Student: The target is the copper chaperone PCu(A)C from unclassified Nitrosomonadales, possibly just one domain of it.

Target sequence: MIKPYQSGPHKFGWLLLALLLSTGVHADGIQVDGAWARAVPGRDSANVFMFITSVQDATLVGASSPAAKAVELRTMTHKGSMMTTHGVESVSLPANKRVDMTSIHGYHLALTGLSAPLQAGATVPLTLNVETAGKQNIKVDVRAEVRPAKK

Starting minibinder: PGVELEVDEKGNWDLTIKFEPKDTFDELQRELREAVEEEKGKLTKFQIRLIYSQFEDFLQDQQ

Modelled complex:
Amino acid sequence: MIKPYQSGPHKFGWLLLALLLSTGVHADGIQVDGAWARAVPGRDSANVFMFITSVQDATLVGASSPAAKAVELRTMTHKGSMMTTHGVESVSLPANKRVDMTSIHGYHLALTGLSAPLQAGATVPLTLNVETAGKQNIKVDVRAEVRPAKK
Amino acid sequence: PGVELEVDEKGNWDLTIKFEPKDTFDELQRELREAVEEEKGKLTKFQIRLIYSQFEDFLQDQQ
């Protein structure tokens, strides 16, 4: 007598569905890769770094995180021996260009008022607000991997 | 001065650091502390902590 393999529990079916769901839909041609944050003991702020690519001309106009009171877009300006860190209203995302937001010496995100210090190995959820050339507003969910502090 | 902090009425802040070879971290940090004290009425405590953390990160990169 052939017993059906179908003692295969609902768990097996759910695993297949979960894999399909994990492929996700990119939010209107915005892809974020390499998102990370660095854990610094005792801080209630953190920098978040990433690469962003948009298939159309767009603008990163803000971000938020449930882990923080606020998220700022920041950059650094150099004038001879003077260096100024300052906030910006937006970051340009030219079509099909992988925009580098991976250094405190250029565009990056800063989280303030973290509800708890970041721990290495965790993730930080963020939502990016992107405005397209057609004035459409898109929210992009990002998970930044927390890396240990540098030595 | 080697450190200047500008804060507008909305709480937007710009931190300028002019790092000379003879400057020490402690001297620049003291200047930052004085600048923050002068402007703290326009800043939240979270913004103040971010200012100090950005200063520390920048100076670490200079070494």

All structures and binding effects here are computed estimates that only experiments could confirm.

What does L15F+E56K do in the binder?

Tutor: It is predicted to destabilize the complex greatly. On the binder's second strand, F15 keeps leucine's backbone hydrogen bond and packing with target T85. On its second helix, E56 forms a salt bridge with target R43, whereas K56 puts like charges together. Repulsion is a plausible cause, though the two replacements aren't separated.

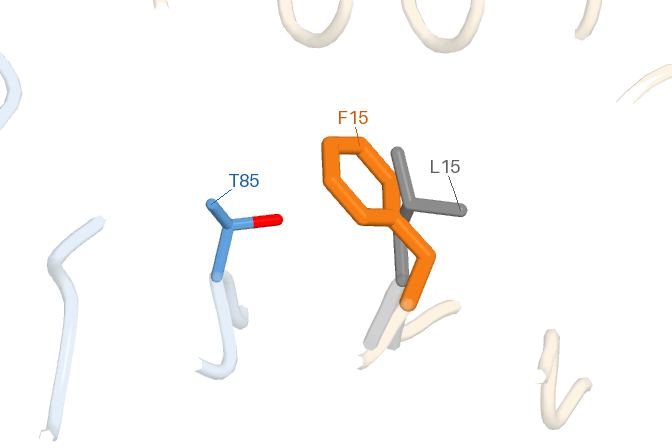
Close-up of L15F beside target T85, with the old side chain gray, the new one orange and target residues blue. The close-ups each come from a single predicted structure, whose polar contacts are dashed; the text follows the consensus of the predictions, so the two can differ.

Student: What about K45E, on that same helix?

Tutor: The modelled interface is essentially unchanged. Neither residue makes steady contact with the target, which probably explains why reversing the charge matters so little. The parent sequence stays.

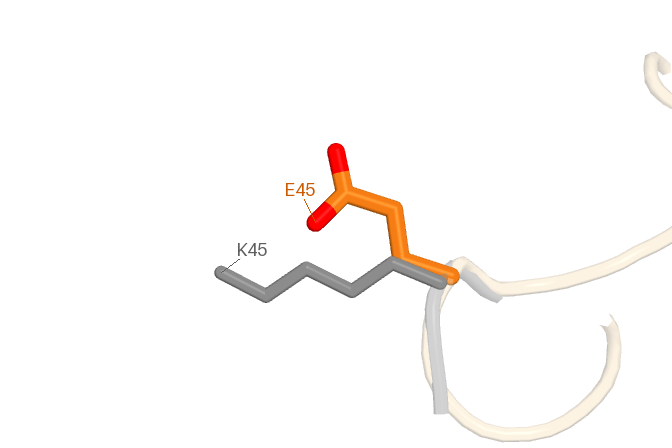
Close-up of K45E, with no target residue near enough to draw.

Student: And L15S?

Tutor: This design is expected to be a much weaker binder, and it has no reliable pose. L15 both pairs with and packs against target T85. Serine is small and polar, so it may give this strand pairing too little support.

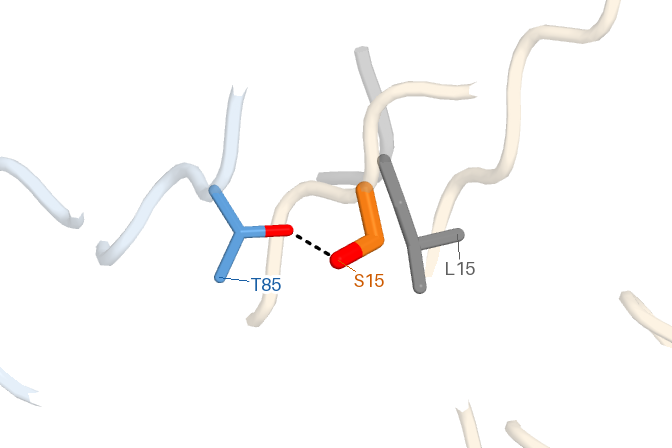
Close-up of L15S with target T85.

Student: How does F46Q+D57P fare?

Tutor: The modelled interface deteriorates sharply, leaving the binder's placement uncertain. In the parent sequence, F46 rests against target K69 and G113, while D57 forms a salt bridge with target R43 and a hydrogen bond with N47. Proline cannot make those side-chain bonds and may distort the helix, but F46Q could also contribute.

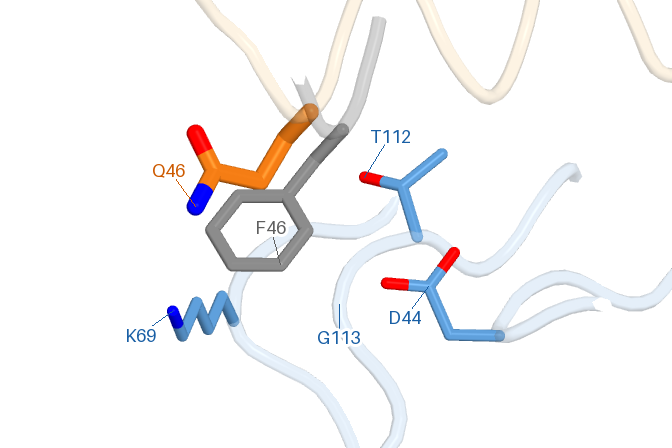
Close-up of F46Q with target D44, K69, T112 and G113.

Student: What happens with D14S+F46G?

Tutor: The pair is predicted to stabilize the complex, and becomes the parent sequence. S14, on the strand, lies against target H86 as aspartate did. G46 gives up the ring's packing and only grazes target D44, T112 and G113. Binder W13 gains hydrogen bonds to target E72 and R74 and packing on T85, although L15, L50 and S53 each lose a contact. This design alone cannot divide the credit.

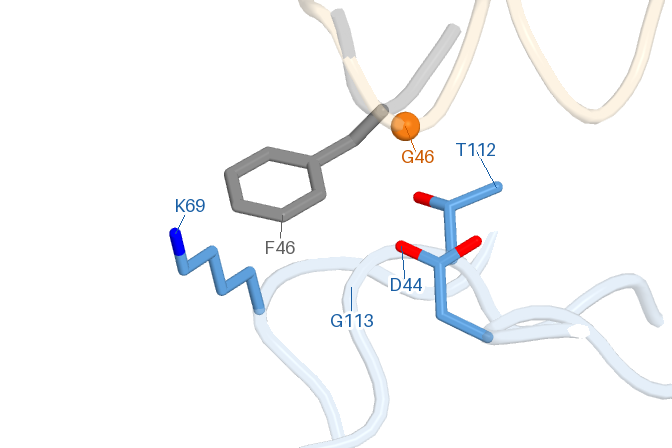
Close-up of F46G with target D44, K69, T112 and G113.

Student: What does W13H+F19Y give?

Tutor: A much weaker binder is expected. H13 retains contacts with target R74 and G87 but lacks tryptophan's hydrogen bond to E72 and packing on T85. In the loop after the strand, Y19 keeps phenylalanine's backbone bonds to target S81. The smaller ring at 13 is thus the likelier cause, though it isn't tested alone.

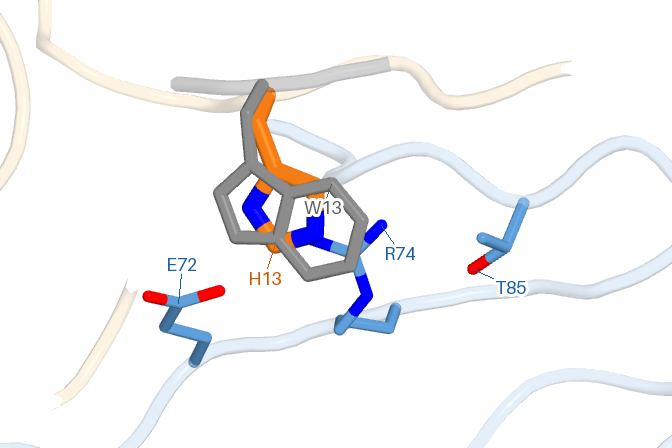
Close-up of W13H with target E72, R74 and T85.

Student: And S14D, which restores the aspartate?

Tutor: The modelled interface deteriorates substantially. Where serine packs against target H86, aspartate only brushes T84, T85 and H86. Binder W13 also loses target E72 and T85, and I17 loses M83. This isolates position 14: with G46 present, serine is favored, perhaps because a small neutral side chain lets the strands settle together.

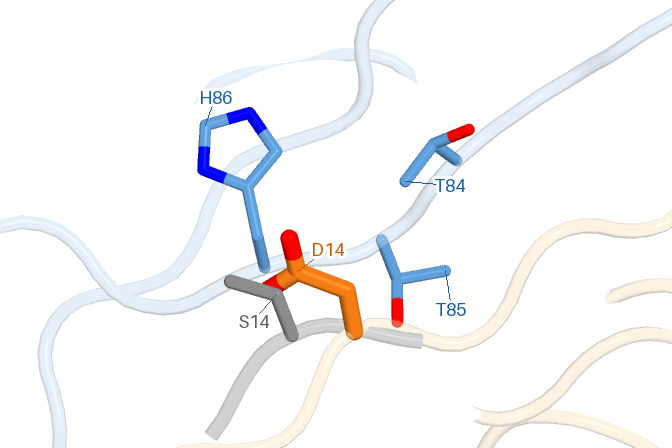
Close-up of S14D with target T84, T85 and H86.

Student: How about W13D+L50F?

Tutor: Strong destabilization of the complex is predicted, with no dependable pose. Aspartate removes the ring that covers target R74 and T85, and could repel E72. On the helix, phenylalanine may crowd the spot where L50 meets target S45 and T112. Either could be responsible.

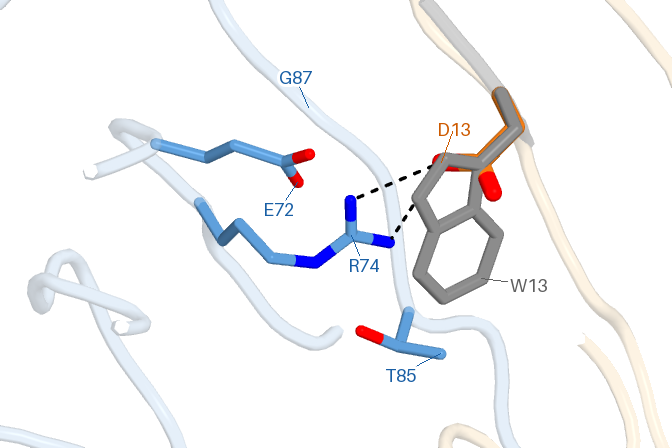
Close-up of W13D with target E72, R74, T85 and G87.

Student: What does K10N do?

Tutor: It is expected to give a weaker binder. Loop residue K10 is in marginal contact with target E89, asparagine has no lasting contact, and binder R49 stops packing on target D44. A lost charge attraction is possible, but such faint contacts explain little.

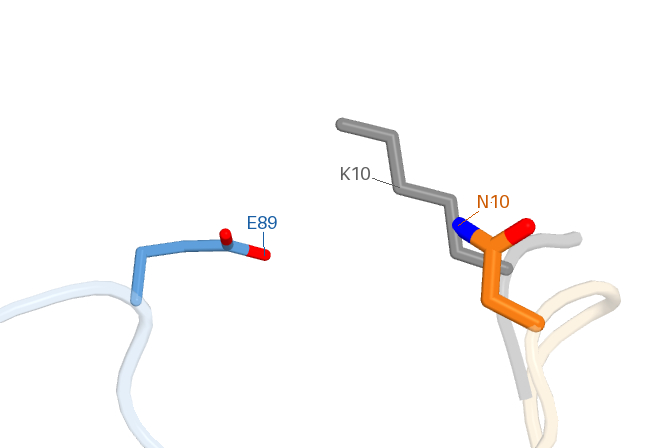
Close-up of K10N with target E89.

Student: And F58I, on the second helix?

Tutor: The modelled interface improves, and this design becomes the parent sequence. The pose shifts: F58 lies against target H78, S81, M82 and M83, whereas I58 sits among M76, M83, T85 and I104. A compact, branched side chain seems to suit this largely hydrophobic patch. Binder Q54 and D57 gain hydrogen bonds to target N47, and L15 packs on T85 again, while W13 and F19 give up some hydrogen bonds.

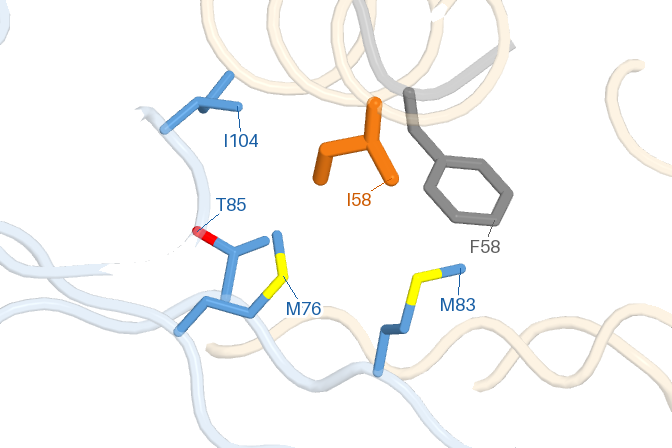
Close-up of F58I with target M76, M83, T85 and I104, the old binder laid onto the new pose.

Student: What comes of R49Y+Q62K?

Tutor: Together they are predicted to destabilize the complex. On the helix, Y49 packs against target G42 and D44 but cannot keep arginine's salt bridge to D44. Near the binder's end, Q62 skims target K150 and K151, whereas K62 lies on M83. Binder I17, L50 and S53 also lose packing. The missing salt bridge may matter, but its effect isn't isolated.

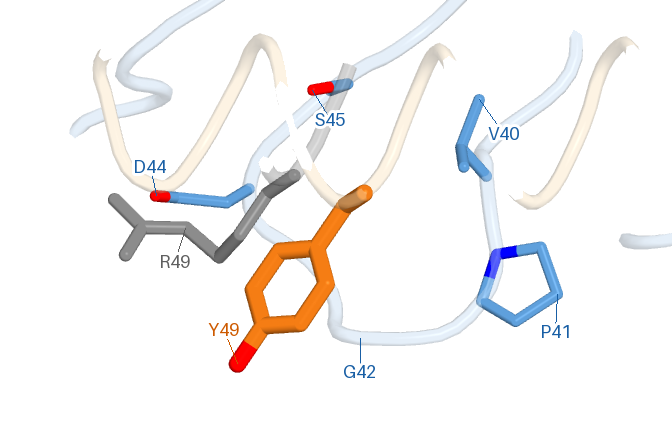
Close-up of R49Y with target V40, P41, G42, D44 and S45.

Student: What about Q54E?

Tutor: The expectation is a weaker binder. This helix position trades its hydrogen bond with target N47 for one with T85, and binder I17 comes off target M83. Glutamine can both donate and accept hydrogen bonds, so it may suit N47 better than a charged acceptor does.

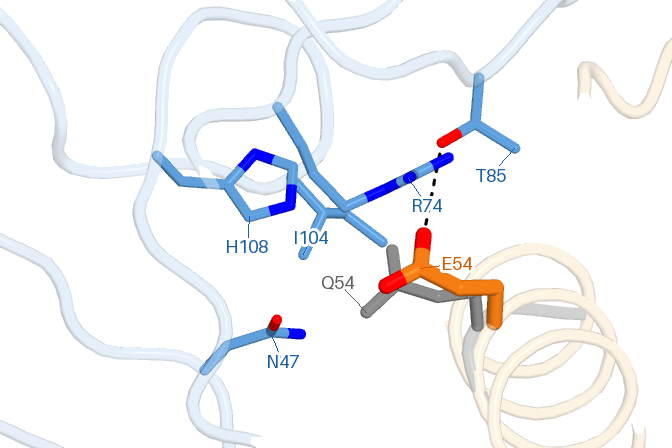
Close-up of Q54E with target N47, R74, T85, I104 and H108.

Student: And I17L+Q62H?

Tutor: The predicted stability of the complex holds about level, so the parent sequence is retained. L17 keeps the strand's backbone bond to target M83. Packing on that methionine passes from binder positions 17 and 58 to H62 and F19, which may compensate.

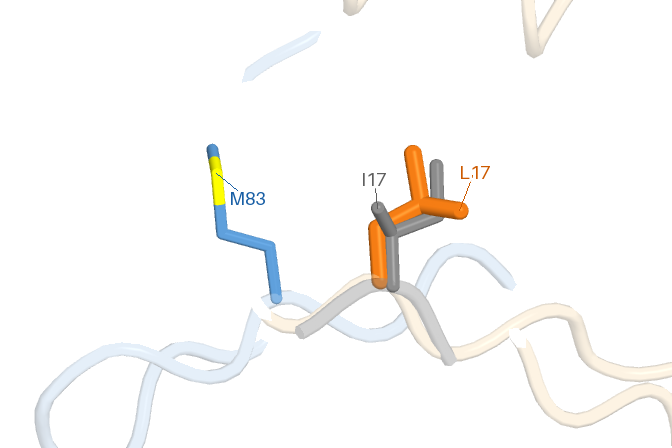
Close-up of I17L with target M83.

Student: How does D57G turn out?

Tutor: The modelled interface deteriorates. Glycine loses both the salt bridge to target R43 and the hydrogen bond to N47, leaving only a slight touch on I104. It may also loosen the helix. New packing by binder Y52 and Q54 apparently doesn't make up the difference.

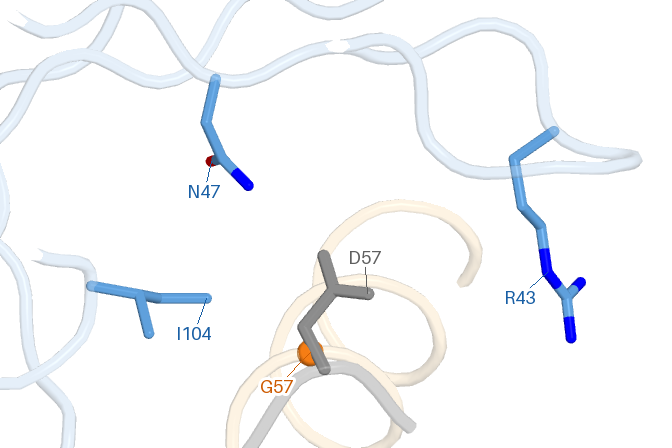
Close-up of D57G with target R43, N47 and I104.

Student: What about L15K+Q54E?

Tutor: This design is predicted to destabilize the complex. K15 keeps the backbone bond to target T85 but not leucine's packing. E54 leaves target N47 for T85 and a salt bridge with R74, while binder I58 loses T85 and I104. Q54E is unfavorable by itself, so lysine's share is unclear. Unlike the serine design, this one keeps a pose, perhaps helped by lysine's longer chain.

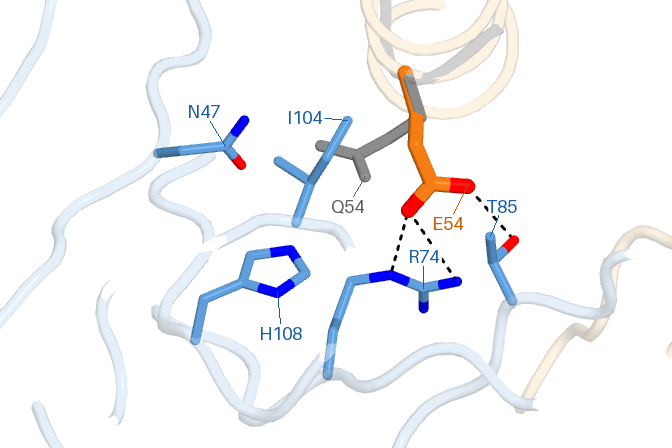
Close-up of Q54E with target N47, R74, T85, I104 and H108.

Student: And K22E?

Tutor: Binding is expected to stay about the same. This loop position has no persistent target contact with either charge, and K22 remains in the parent sequence.

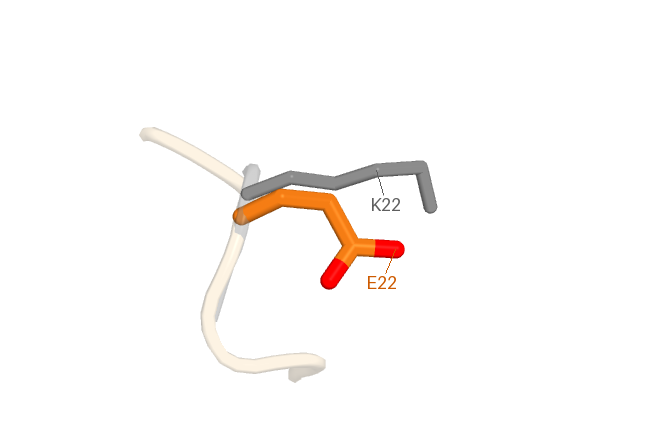
Close-up of K22E, with no target residue within drawing range.

Student: What does S53L+Q54R do?

Tutor: The modelled interface deteriorates severely. S53 packs on target R43 and hydrogen-bonds to S45, while L53 touches V40 instead. R54 still bonds to target N47 and adds H108, but brings its positive charge near R74. Binder D57 also loses its salt bridge to target R43. Both bulk and repulsion may contribute.

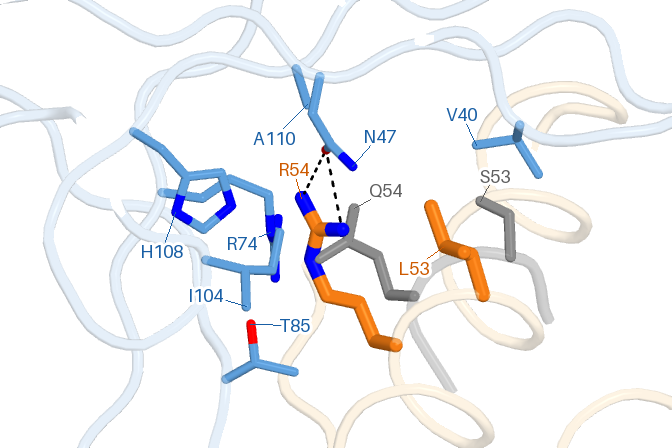
Close-up of Q54R and S53L with target V40, N47, R74, T85, I104, H108 and A110.

Student: And S53W?

Tutor: It is expected to be a far weaker binder. Tryptophan packs against target R38, A39, V40 and A46, but serine's contacts with R43 and S45 disappear. So do the bond from binder Q54 to target N47 and the salt bridge from D57 to R43. As with leucine, a larger side chain here seems to disrupt the helix's polar contacts.

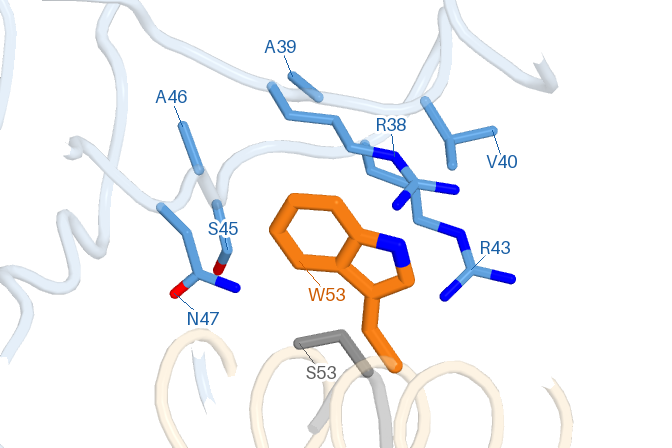
Close-up of S53W with target R38, A39, V40, R43, S45, A46 and N47.

Student: Which design is best overall?

Tutor: The one carrying D14S+F46G+F58I. It is expected to be a much stronger binder than the starting design, and its interface is modelled with confidence.

Its sequence is: PGVELEVDEKGNWSLTIKFEPKDTFDELQRELREAVEEEKGKLTKGQIRLIYSQFEDILQDQQ

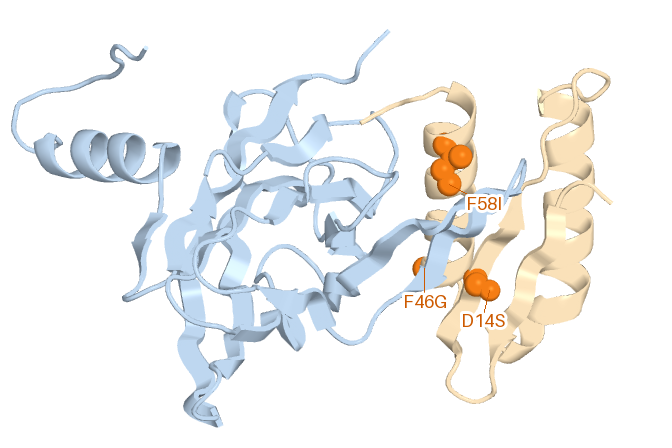
The whole final complex, with the target pale blue, the binder pale orange and side chains that differ from the start as orange spheres.

Student: So what does this target want from a binder?

Tutor: The predictions favor a strand and a helix working together. On the strand, binder L15 and I17 pair backbones with target T85 and M83, and T16 hydrogen-bonds to T84. Favored side chains are a small neutral one at 14, leucine at 15 and probably a large aromatic at 13, against target R74.

On the helix, they favor a positive charge at 49 for target D44, acids at 56 and 57 for R43, a small polar residue at 53 for S45, glutamine at 54 for N47, and a branched hydrophobic residue at 58 for the patch around M76 and I104. The evidence for 13, 49 and 56 comes only from paired replacements. The ring at 46 appears dispensable, and 22 and 45 tolerate charge reversal.

The predictions argue against aspartate at 14, serine at 15, bulk at 53, charge at 54, glycine or proline at 57, and positive charges facing the target's arginines.